Q: Let's start with Met90 of the target, a greasy side chain on an exposed loop. What meets it, and in which proteins?

A: The target is a bacterial EthD domain-containing protein, and the binder is a nanobody. In the starting model, the binder's Val33, Asn99 and Trp100 all pack on Met90. Around it lie the target's loop from Gly86 to Ala92, the helix residues Glu32, Met83 and Gly84, and Pro101. Every structure and every verdict on binding here is computed; none comes from an experiment.

Q: Here are the sequences, each numbered sequentially along its chain.
Target: MAKSLLIALTSPASANSVEDFTTWYEETHIPEIRAVIPSVTEVSRYVLASVGNAGNDLPRFLAVYEIDDADPTAAEAALGAAMGAGQLTMTAALDGTVNPPVLQFFRGI
Starting nanobody: QVQLVESGGGLVQVGGSLRLSCVVSGSIFSKMVAGWYRQAPGKRREMVADIYSDGVTKYAGSVKGRFTISRDNAKKTSYLQMNNVKPEDTGVYYCRLSNWVSYWGQGTQVTVSS

Predicted starting complex, target first:
């Protein structure tokens, strides 16, 4: 069991963007997150099983980053700093408006 | 700190052309979305164009085919080429630099005269 987690709920900009979104996520986004949070040990990806999430037809994806640190405070600060400094590459395939990203850190219990 | 400076605004005749520039300091420009927004009097600020780090562009329907956004990462500069301008293109044009956080310029006036 991981000591803490970062979860990220995201949607592609459209149904037609899923391939570009997935490529960006796996080949660019996850490596950049791992560089910002070196304590990440595993990353797993999931798609929302139910249809019509959030009142629209956009797919919804979950990324789970397992963190080998019981206190995610430093990781959260590092991620916030990276976002503010423009260190994370963005894609046109990510929806930022209709079904915007949700990022949350969790401690193990 | 991040600063965005627009230039190139002014008066332009209907059907004419104008090129706006936005020079950015204090950020990692190459990874961020560069954009142009506009606001006509009494209206909300609206998107005109965005360009992503990989060169993908998005345009408002009202300007597609007439306006072109581009970027020069070495100069930390974005450009809006405005061709075949119409009276409805009149407004204050703001450059935007965004990722998870947005930065805005102070705006440059574009006035399309008939």
């Amino acid at each position: 069991m991981a000591k803490s987690l970062l979860i990220a709920l995201t949607s592609p900009a459209s149904a037609n963007s899923v391939e570009d979104f997935t490529t960006w996520y796996e080949e660019t986004h996850i490596p950049e997150i791992r560089a910002v949070i070196p304590s990440v040990t595993e990353v797993s990806r999931y798609v929302l099983a139910s249809v019509g999430n959030a009142g629209n037809d956009l797919p919804r994806f979950l990324a789970v980053y397992e963190i080998d640190d019981a206190d995610p405070t430093a990781a959260e600060a590092a991620l916030g700093a990276a976002m503010g400094a423009g260190q994370l590459t963005m894609t046109a395939a990510l929806d930022g408006t209709v079904n915007p990203p949700v990022l949350q850190f969790f401690r193990g219990i | 700190q991040v600063q965005l400076v627009e230039s190139g605004g002014g008066l332009v005749q209907v059907g004419g052309s104008l090129r706006l520039s936005c020079v950015v300091s204090g950020s990692i420009f190459s990874k961020m979305v560069a954009g142009w927004y506009r606001q006509a009097p009494g209206k909300r600020r609206e998107m005109v164009a965005d360009i992503y780090s990989d060169g993908v562009t998005k345009y408002a329907g009202s300007v597609k085919g007439r306006f072109t956004i581009s970027r020069d990462n070495a100069k930390k500069t974005s450009y809006l080429q405005m061709n075949n301008v119409k009276p409805e293109d009149t407004g204050v044009y703001y450059c935007r630099l965004s990722n998870w956080v947005s930065y805005w310029g102070q705006g440059t006036q574009v006035t399309v005269s008939s």
The first round is Asn99→Leu, in CDR3. Asn99's side chain hydrogen-bonds to the backbone of the target's Leu88 and packs on Met90. Does the substitution undermine what the incumbent is predicted to do well?

A: Yes, the prediction is that it undermines it, so the starting design remains the incumbent. The model finds no reliable placement for Leu99. A likely reason is that leucine cannot replace the polar side chain's hydrogen bond.

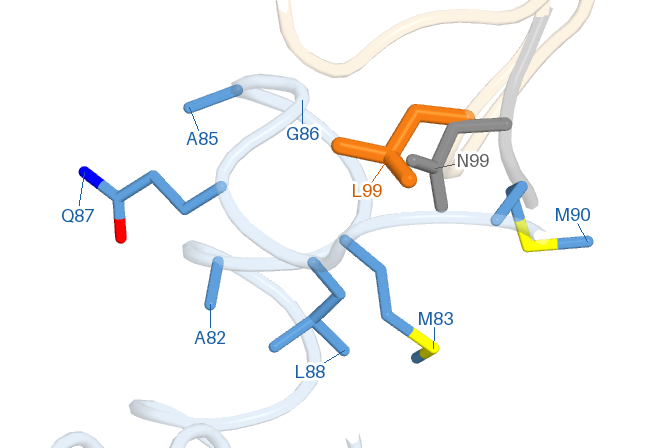
Asn99→Leu laid onto the earlier design's pose, with the old side chain in gray, the new one in orange and target residues including Leu88 and Met90 in blue. Each close-up shows one of several predicted models, with close polar atoms joined by dashes; the text counts only contacts that most of the models share.

Q: Next is Met32→Tyr, in CDR1. Met32 packs on the target's Gly86. Is the variant predicted to be worse at binding than the incumbent?

A: Yes, it is predicted to be worse, and Met32 stays. Tyr32 has no trustworthy position in the model, so there are no contacts to interpret. Tyrosine's bulkier ring may be hard to fit here, but that is only a guess.

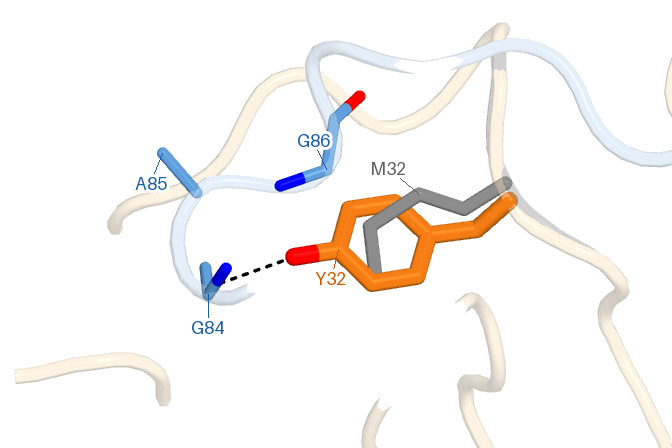
Met32→Tyr beside the target's Gly84, Ala85 and Gly86.

Q: Back to position 99, this time with Asn99→Ser. The asparagine still bonds to Leu88's backbone and packs on Met90. Is this expected to be a worse binder than the incumbent?

A: No, it is expected to bind better, and Ser99 is carried forward. The serine side chain hydrogen-bonds to the backbone of Met83 instead of Leu88, and still packs on Met90. Serine is smaller than asparagine but also polar, which probably lets it keep a hydrogen bond in a tight space.

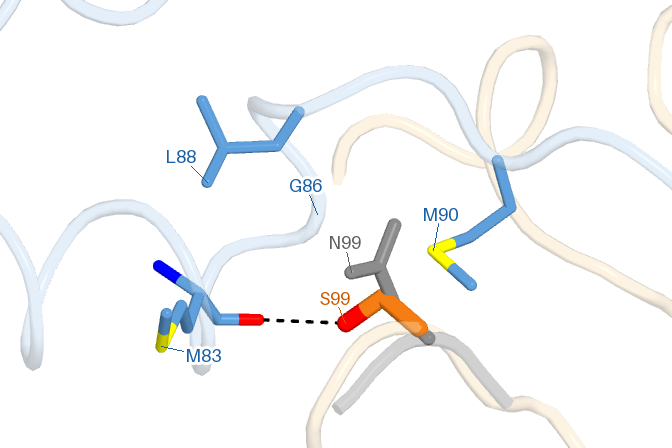
Asn99→Ser, with the target's Met83, Gly86, Leu88 and Met90.

Q: Now CDR2, with Tyr52→Trp. Tyr52 packs on the target's Thr91 and Ala92. Does this undermine the incumbent's predicted strengths?

A: No, by prediction it builds on them, and Trp52 joins Ser99 in the new incumbent. Trp52 keeps the packing on Thr91 and Ala92, adds Met90, and hydrogen-bonds to the backbone of Thr91. The larger aromatic surface probably covers more of this loop.

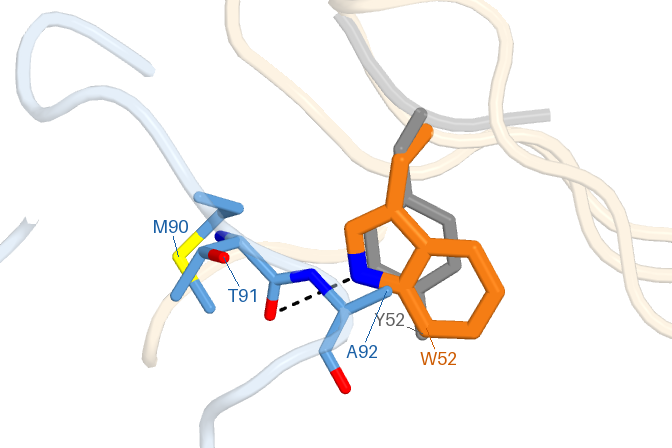
Tyr52→Trp against the target's Met90, Thr91 and Ala92.

Q: The next round is Lys31→Arg, in CDR1. In the incumbent, Lys31 forms a salt bridge with the target's Glu32, and its side chain hydrogen-bonds to Gln87's backbone. It also packs on Gln87, Leu88 and Thr89, and its own backbone bonds to that of Met90. Is the arginine variant predicted to be worse at binding?

A: Yes, it is predicted to be worse, so Lys31 stays. Arg31 keeps the salt bridge and both hydrogen bonds but loses the packing on Leu88. Elsewhere, the binder's Ser53 gains a hydrogen bond to Met90's backbone. The positive charge is preserved, so charge alone can't explain the drop; arginine's bulkier head group may simply fit less well.

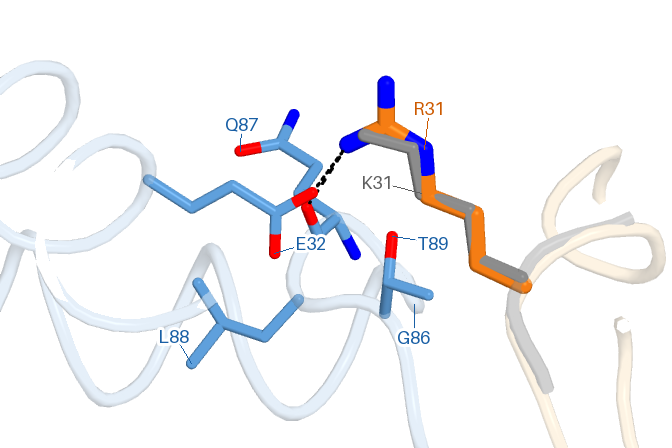
Lys31→Arg, with the target's Glu32, Gly86, Gln87, Leu88 and Thr89.

Q: What about the opposite charge, Lys31→Glu? The lysine has the same contacts as before: the Glu32 salt bridge, the bonds to the backbones of Gln87 and Met90, and the packing along the loop. Is this expected to be a worse binder than the incumbent?

A: Yes, it is expected to bind far worse, and Lys31 is kept. The model can't place Glu31 with any confidence. The probable cause is charge: a negative side chain would face the target's own negative Glu32, turning attraction into repulsion.

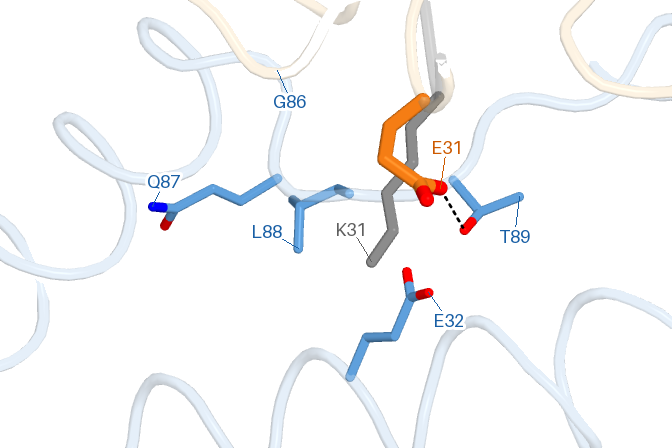
Lys31→Glu near the target's Glu32, Gly86, Gln87, Leu88 and Thr89.

Q: Ser53 in CDR2 only grazes the target's Thr89 and Met90. The next substitution is Ser53→Leu. Does it undermine what the incumbent is predicted to do well?

A: Yes, the predicted damage is severe, and Ser53 remains. No dependable pose emerges for Leu53. Met90 might seem to invite a greasy neighbor, but there is probably too little room for a side chain this large.

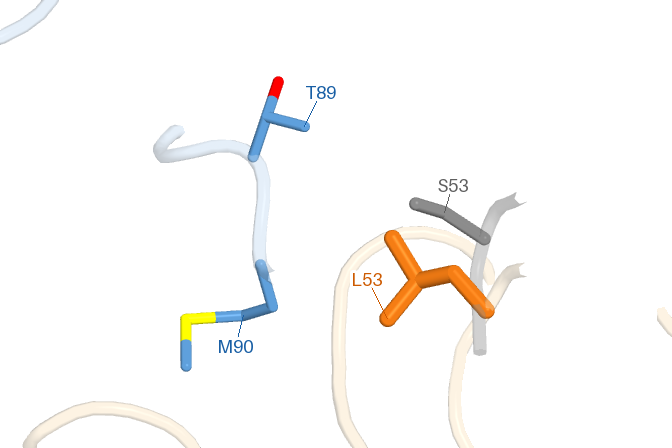
Ser53→Leu beside the target's Thr89 and Met90.

Q: Trp100 in CDR3 is the most heavily buried of the contacts so far. It packs on the target's His29, Met83, Leu88, Met90, Leu94, Pro101 and Leu103. With Trp100→Phe, is the variant predicted to be worse at binding than the incumbent?

A: No, it is predicted to be better, and Phe100 enters the incumbent alongside Ser99 and Trp52. Phe100 keeps every one of those contacts except Leu103. A smaller aromatic ring may fill this greasy pocket with less crowding.

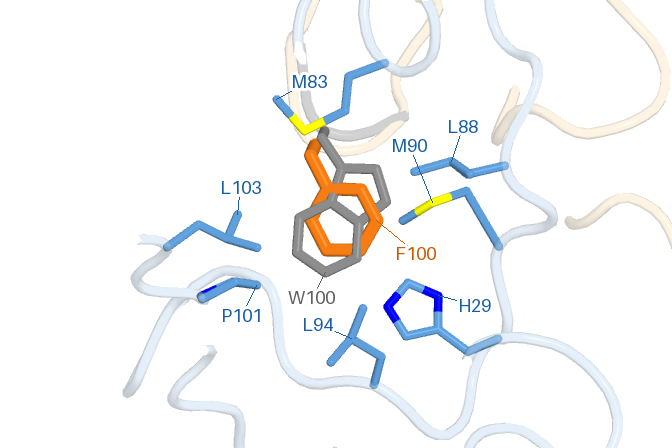
Trp100→Phe among the target's His29, Met83, Leu88, Met90, Leu94, Pro101 and Leu103.

Q: Also in CDR3, Tyr103 hydrogen-bonds through its side chain to the backbone of the target's Gly84 and packs on that residue. The round is Tyr103→Trp. Is this expected to be a worse binder than the incumbent?

A: Yes, it is expected to bind worse, so Tyr103 stays. Trp103 still packs on Gly84 but no longer hydrogen-bonds to it. Ser99 also shifts, giving up its bond to Met83's backbone and its packing on Met90 for packing on Met83, while Ile28 picks up Gly86. Losing tyrosine's hydroxyl, and the hydrogen bond with it, is the simplest explanation.

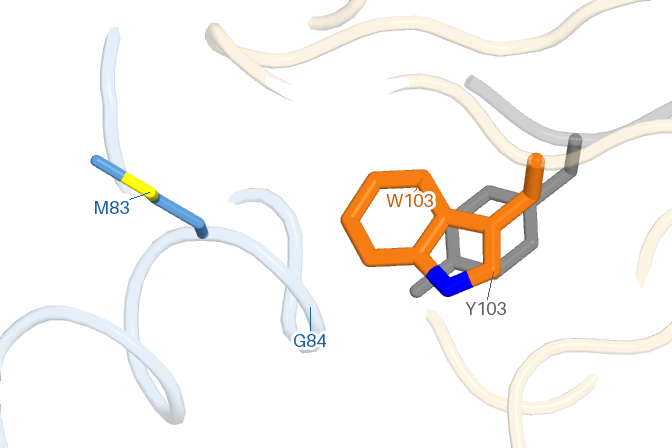
Tyr103→Trp with the target's Met83 and Gly84.

Q: Does the pocket under position 100 need a ring at all? The substitution is Phe100→Leu, and Phe100 packs on His29, Met83, Leu88, Met90, Leu94 and Pro101. Does it undermine the incumbent's predicted strengths?

A: Yes, it is predicted to undermine them, and Phe100 is kept. Leu100 still packs on His29, Met83, Leu88 and Met90, but it swaps Leu94 and Pro101 for Leu103. Farther off, Lys31 loses its salt bridge with Glu32 and its packing on Leu88. Ser27, Ile28 and Ser99 pick up packing on Ala85, Gly86 and Met83 respectively, though Ile28 lets go of Gln87. Leucine is greasy but not aromatic, so the flat ring itself probably matters.

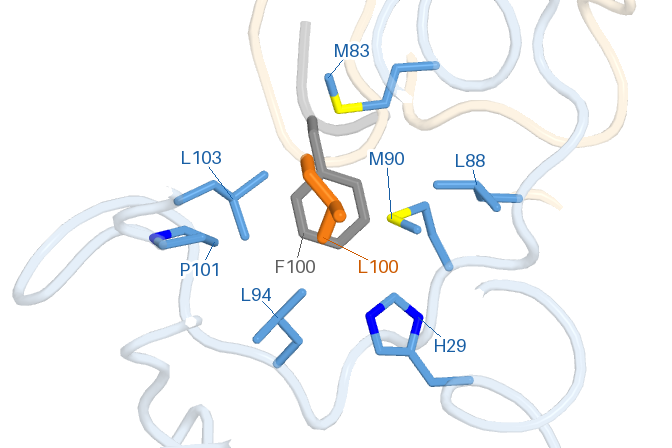
Phe100→Leu with the target's His29, Met83, Leu88, Met90, Leu94, Pro101 and Leu103.

Q: Position 53 comes up again, with Ser53→Phe. The serine still makes only glancing contact with Thr89 and Met90. Is the variant predicted to be worse at binding than the incumbent?

A: Yes, it is predicted to be far worse, and Ser53 stays. Phe53, like Leu53, gets no settled pose. Both are large, which again suggests a shortage of space.

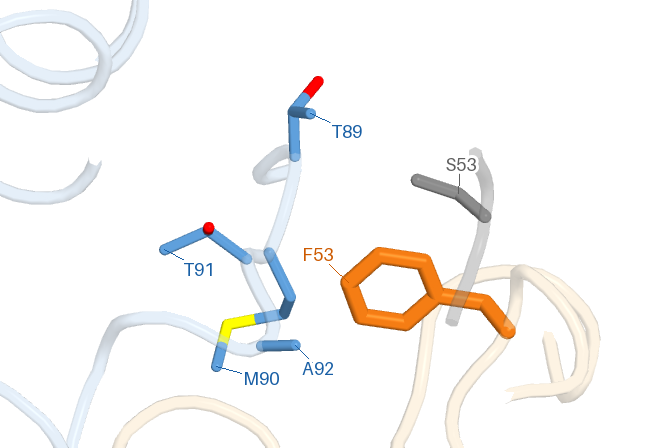
Ser53→Phe near the target's Thr89, Met90, Thr91 and Ala92.

Q: For Met32, which packs on Gly86, there is now a greasy replacement: Met32→Ile. Is this expected to be a worse binder than the incumbent?

A: Yes, it is expected to bind far worse, so Met32 remains. Ile32 still packs on Gly86, while Ser99 loses its packing on Met90. That is a small change for so large a predicted drop. Isoleucine's branched, stiffer side chain may not suit the spot, but the contacts don't settle it.

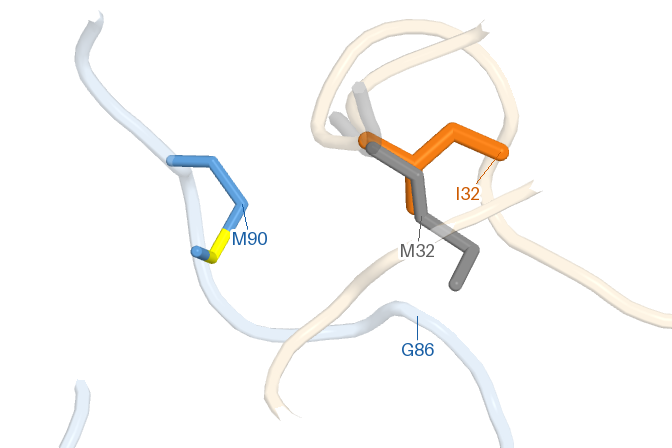
Met32→Ile with the target's Gly86 and Met90.

Q: Met32→Tyr was tried on the starting design. Here it is again, on an incumbent that now carries Trp52, Ser99 and Phe100. Met32 still packs on Gly86. Does the substitution undermine what this incumbent is predicted to do well?

A: Yes, and the predicted loss is large; Met32 stays. This time the model does place Tyr32. It hydrogen-bonds to the backbones of Gly84 and Gly86 and packs on Ala85 and Gly86. On contacts alone it looks richer than methionine, so they don't explain the result. It is a useful warning that more contacts need not mean a better prediction.

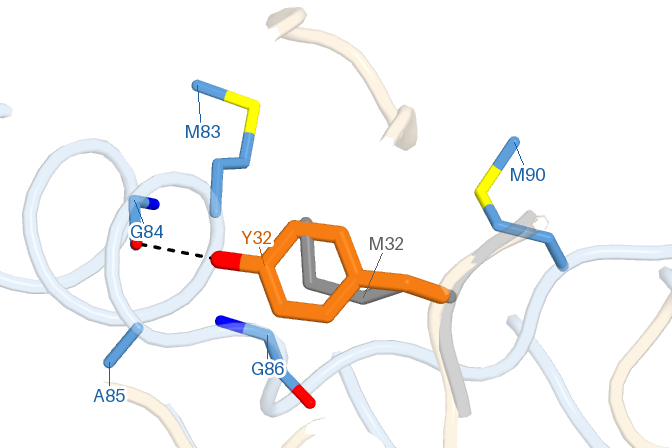
Met32→Tyr in the later design, with the target's Met83, Gly84, Ala85, Gly86 and Met90.

Q: Ser53→Gly removes the side chain from position 53 altogether, along with its light touch on Thr89 and Met90. Is the variant predicted to be worse at binding than the incumbent?

A: No, it is predicted to be better, and Gly53 is carried forward. Gly53 has no lasting contact with the target, so the gain doesn't come from a new one. Relief of crowding is a plausible reason, in line with the poor predictions for leucine and phenylalanine here.

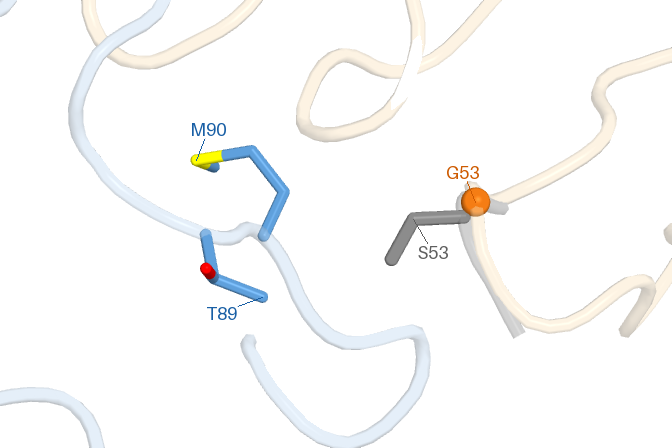
Ser53→Gly beside the target's Thr89 and Met90.

Q: Leucine failed in place of Asn99, but the incumbent now has Ser99, which hydrogen-bonds to Met83's backbone and packs on Met90. With Ser99→Leu, is this expected to be a worse binder than the incumbent?

A: Yes, it is expected to bind far worse, and Ser99 stays. Leu99 again has no convincing pose. As before, leucine offers no side-chain hydrogen bond, and it is bulkier than serine too.

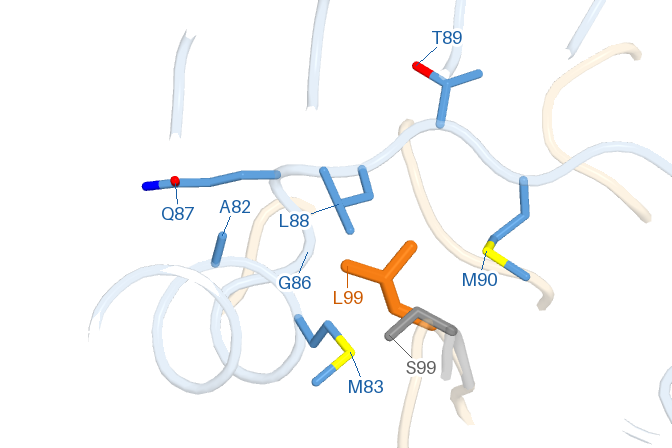
Ser99→Leu laid onto the earlier design's pose, with target residues including Met83, Leu88 and Met90.

Q: Valine is smaller than leucine but just as unable to hydrogen-bond through its side chain. Ser99→Val would replace the same bond to Met83's backbone and the same packing on Met90. Does it undermine the incumbent's predicted strengths?

A: Yes, the predicted harm is large, and Ser99 is kept. Val99 can't be placed reliably either. Since a smaller greasy residue fares no better than leucine, the missing polar group is the likelier problem.

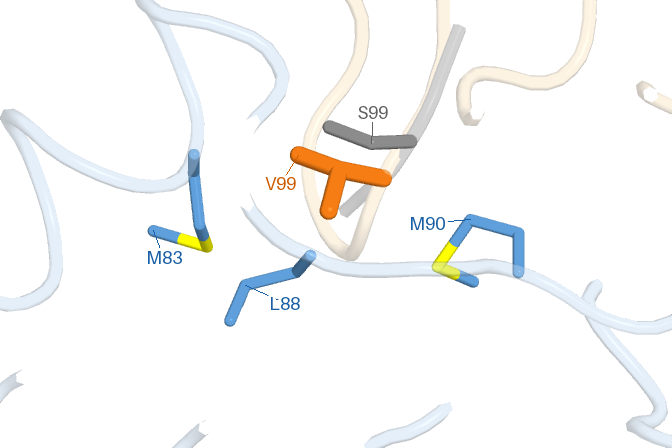
Ser99→Val with the target's Met83, Leu88 and Met90.

Q: So which design stands at the end, and how does it compare with the start?

A: The overall best is the incumbent carrying Tyr52→Trp, Ser53→Gly, Asn99→Ser and Trp100→Phe. It is predicted to bind far better than the starting nanobody, and its modelled interface is confident.
Final nanobody: QVQLVESGGGLVQVGGSLRLSCVVSGSIFSKMVAGWYRQAPGKRREMVADIWGDGVTKYAGSVKGRFTISRDNAKKTSYLQMNNVKPEDTGVYYCRLSSFVSYWGQGTQVTVSS

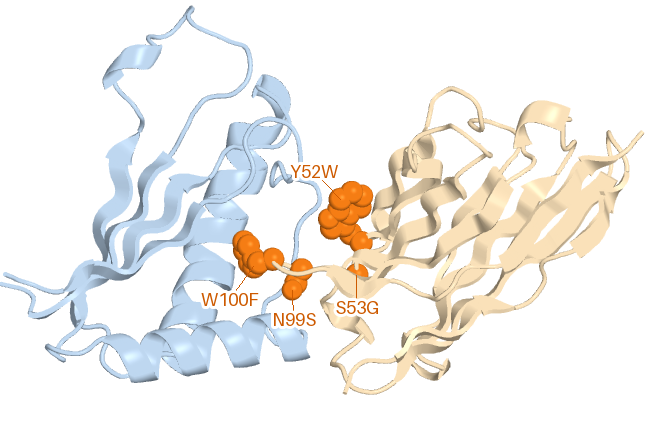
The whole final complex, with the target in pale blue, the binder in pale orange and the side chains that differ from the start as orange spheres.

Q: What, then, does this target want from a binder?

A: The predictions favor an aromatic residue at binder position 100, set among the target's His29, Met83, Leu88, Met90, Leu94 and Pro101. Phenylalanine is preferred to both tryptophan and leucine. At 52, a broad tryptophan over Met90, Thr91 and Ala92 is favored over tyrosine.

Position 99 calls for a small polar side chain that can bond to the target's backbone: serine is preferred to asparagine, and leucine and valine are best avoided. Position 31 wants lysine, facing Glu32. Arginine is a weaker substitute despite its charge, and a negative residue should be avoided. Tyr103 is worth keeping for its hydrogen bond to Gly84's backbone, which tryptophan does not reproduce in the model.

At 53, less is more: glycine is favored over serine, and large side chains do badly. Met32 is best left alone, since isoleucine and tyrosine both fare poorly, for reasons the contacts leave open. Val33 on Met90 and Val56 on Ala92 add greasy packing in the final model, but neither was varied, so their importance remains untested.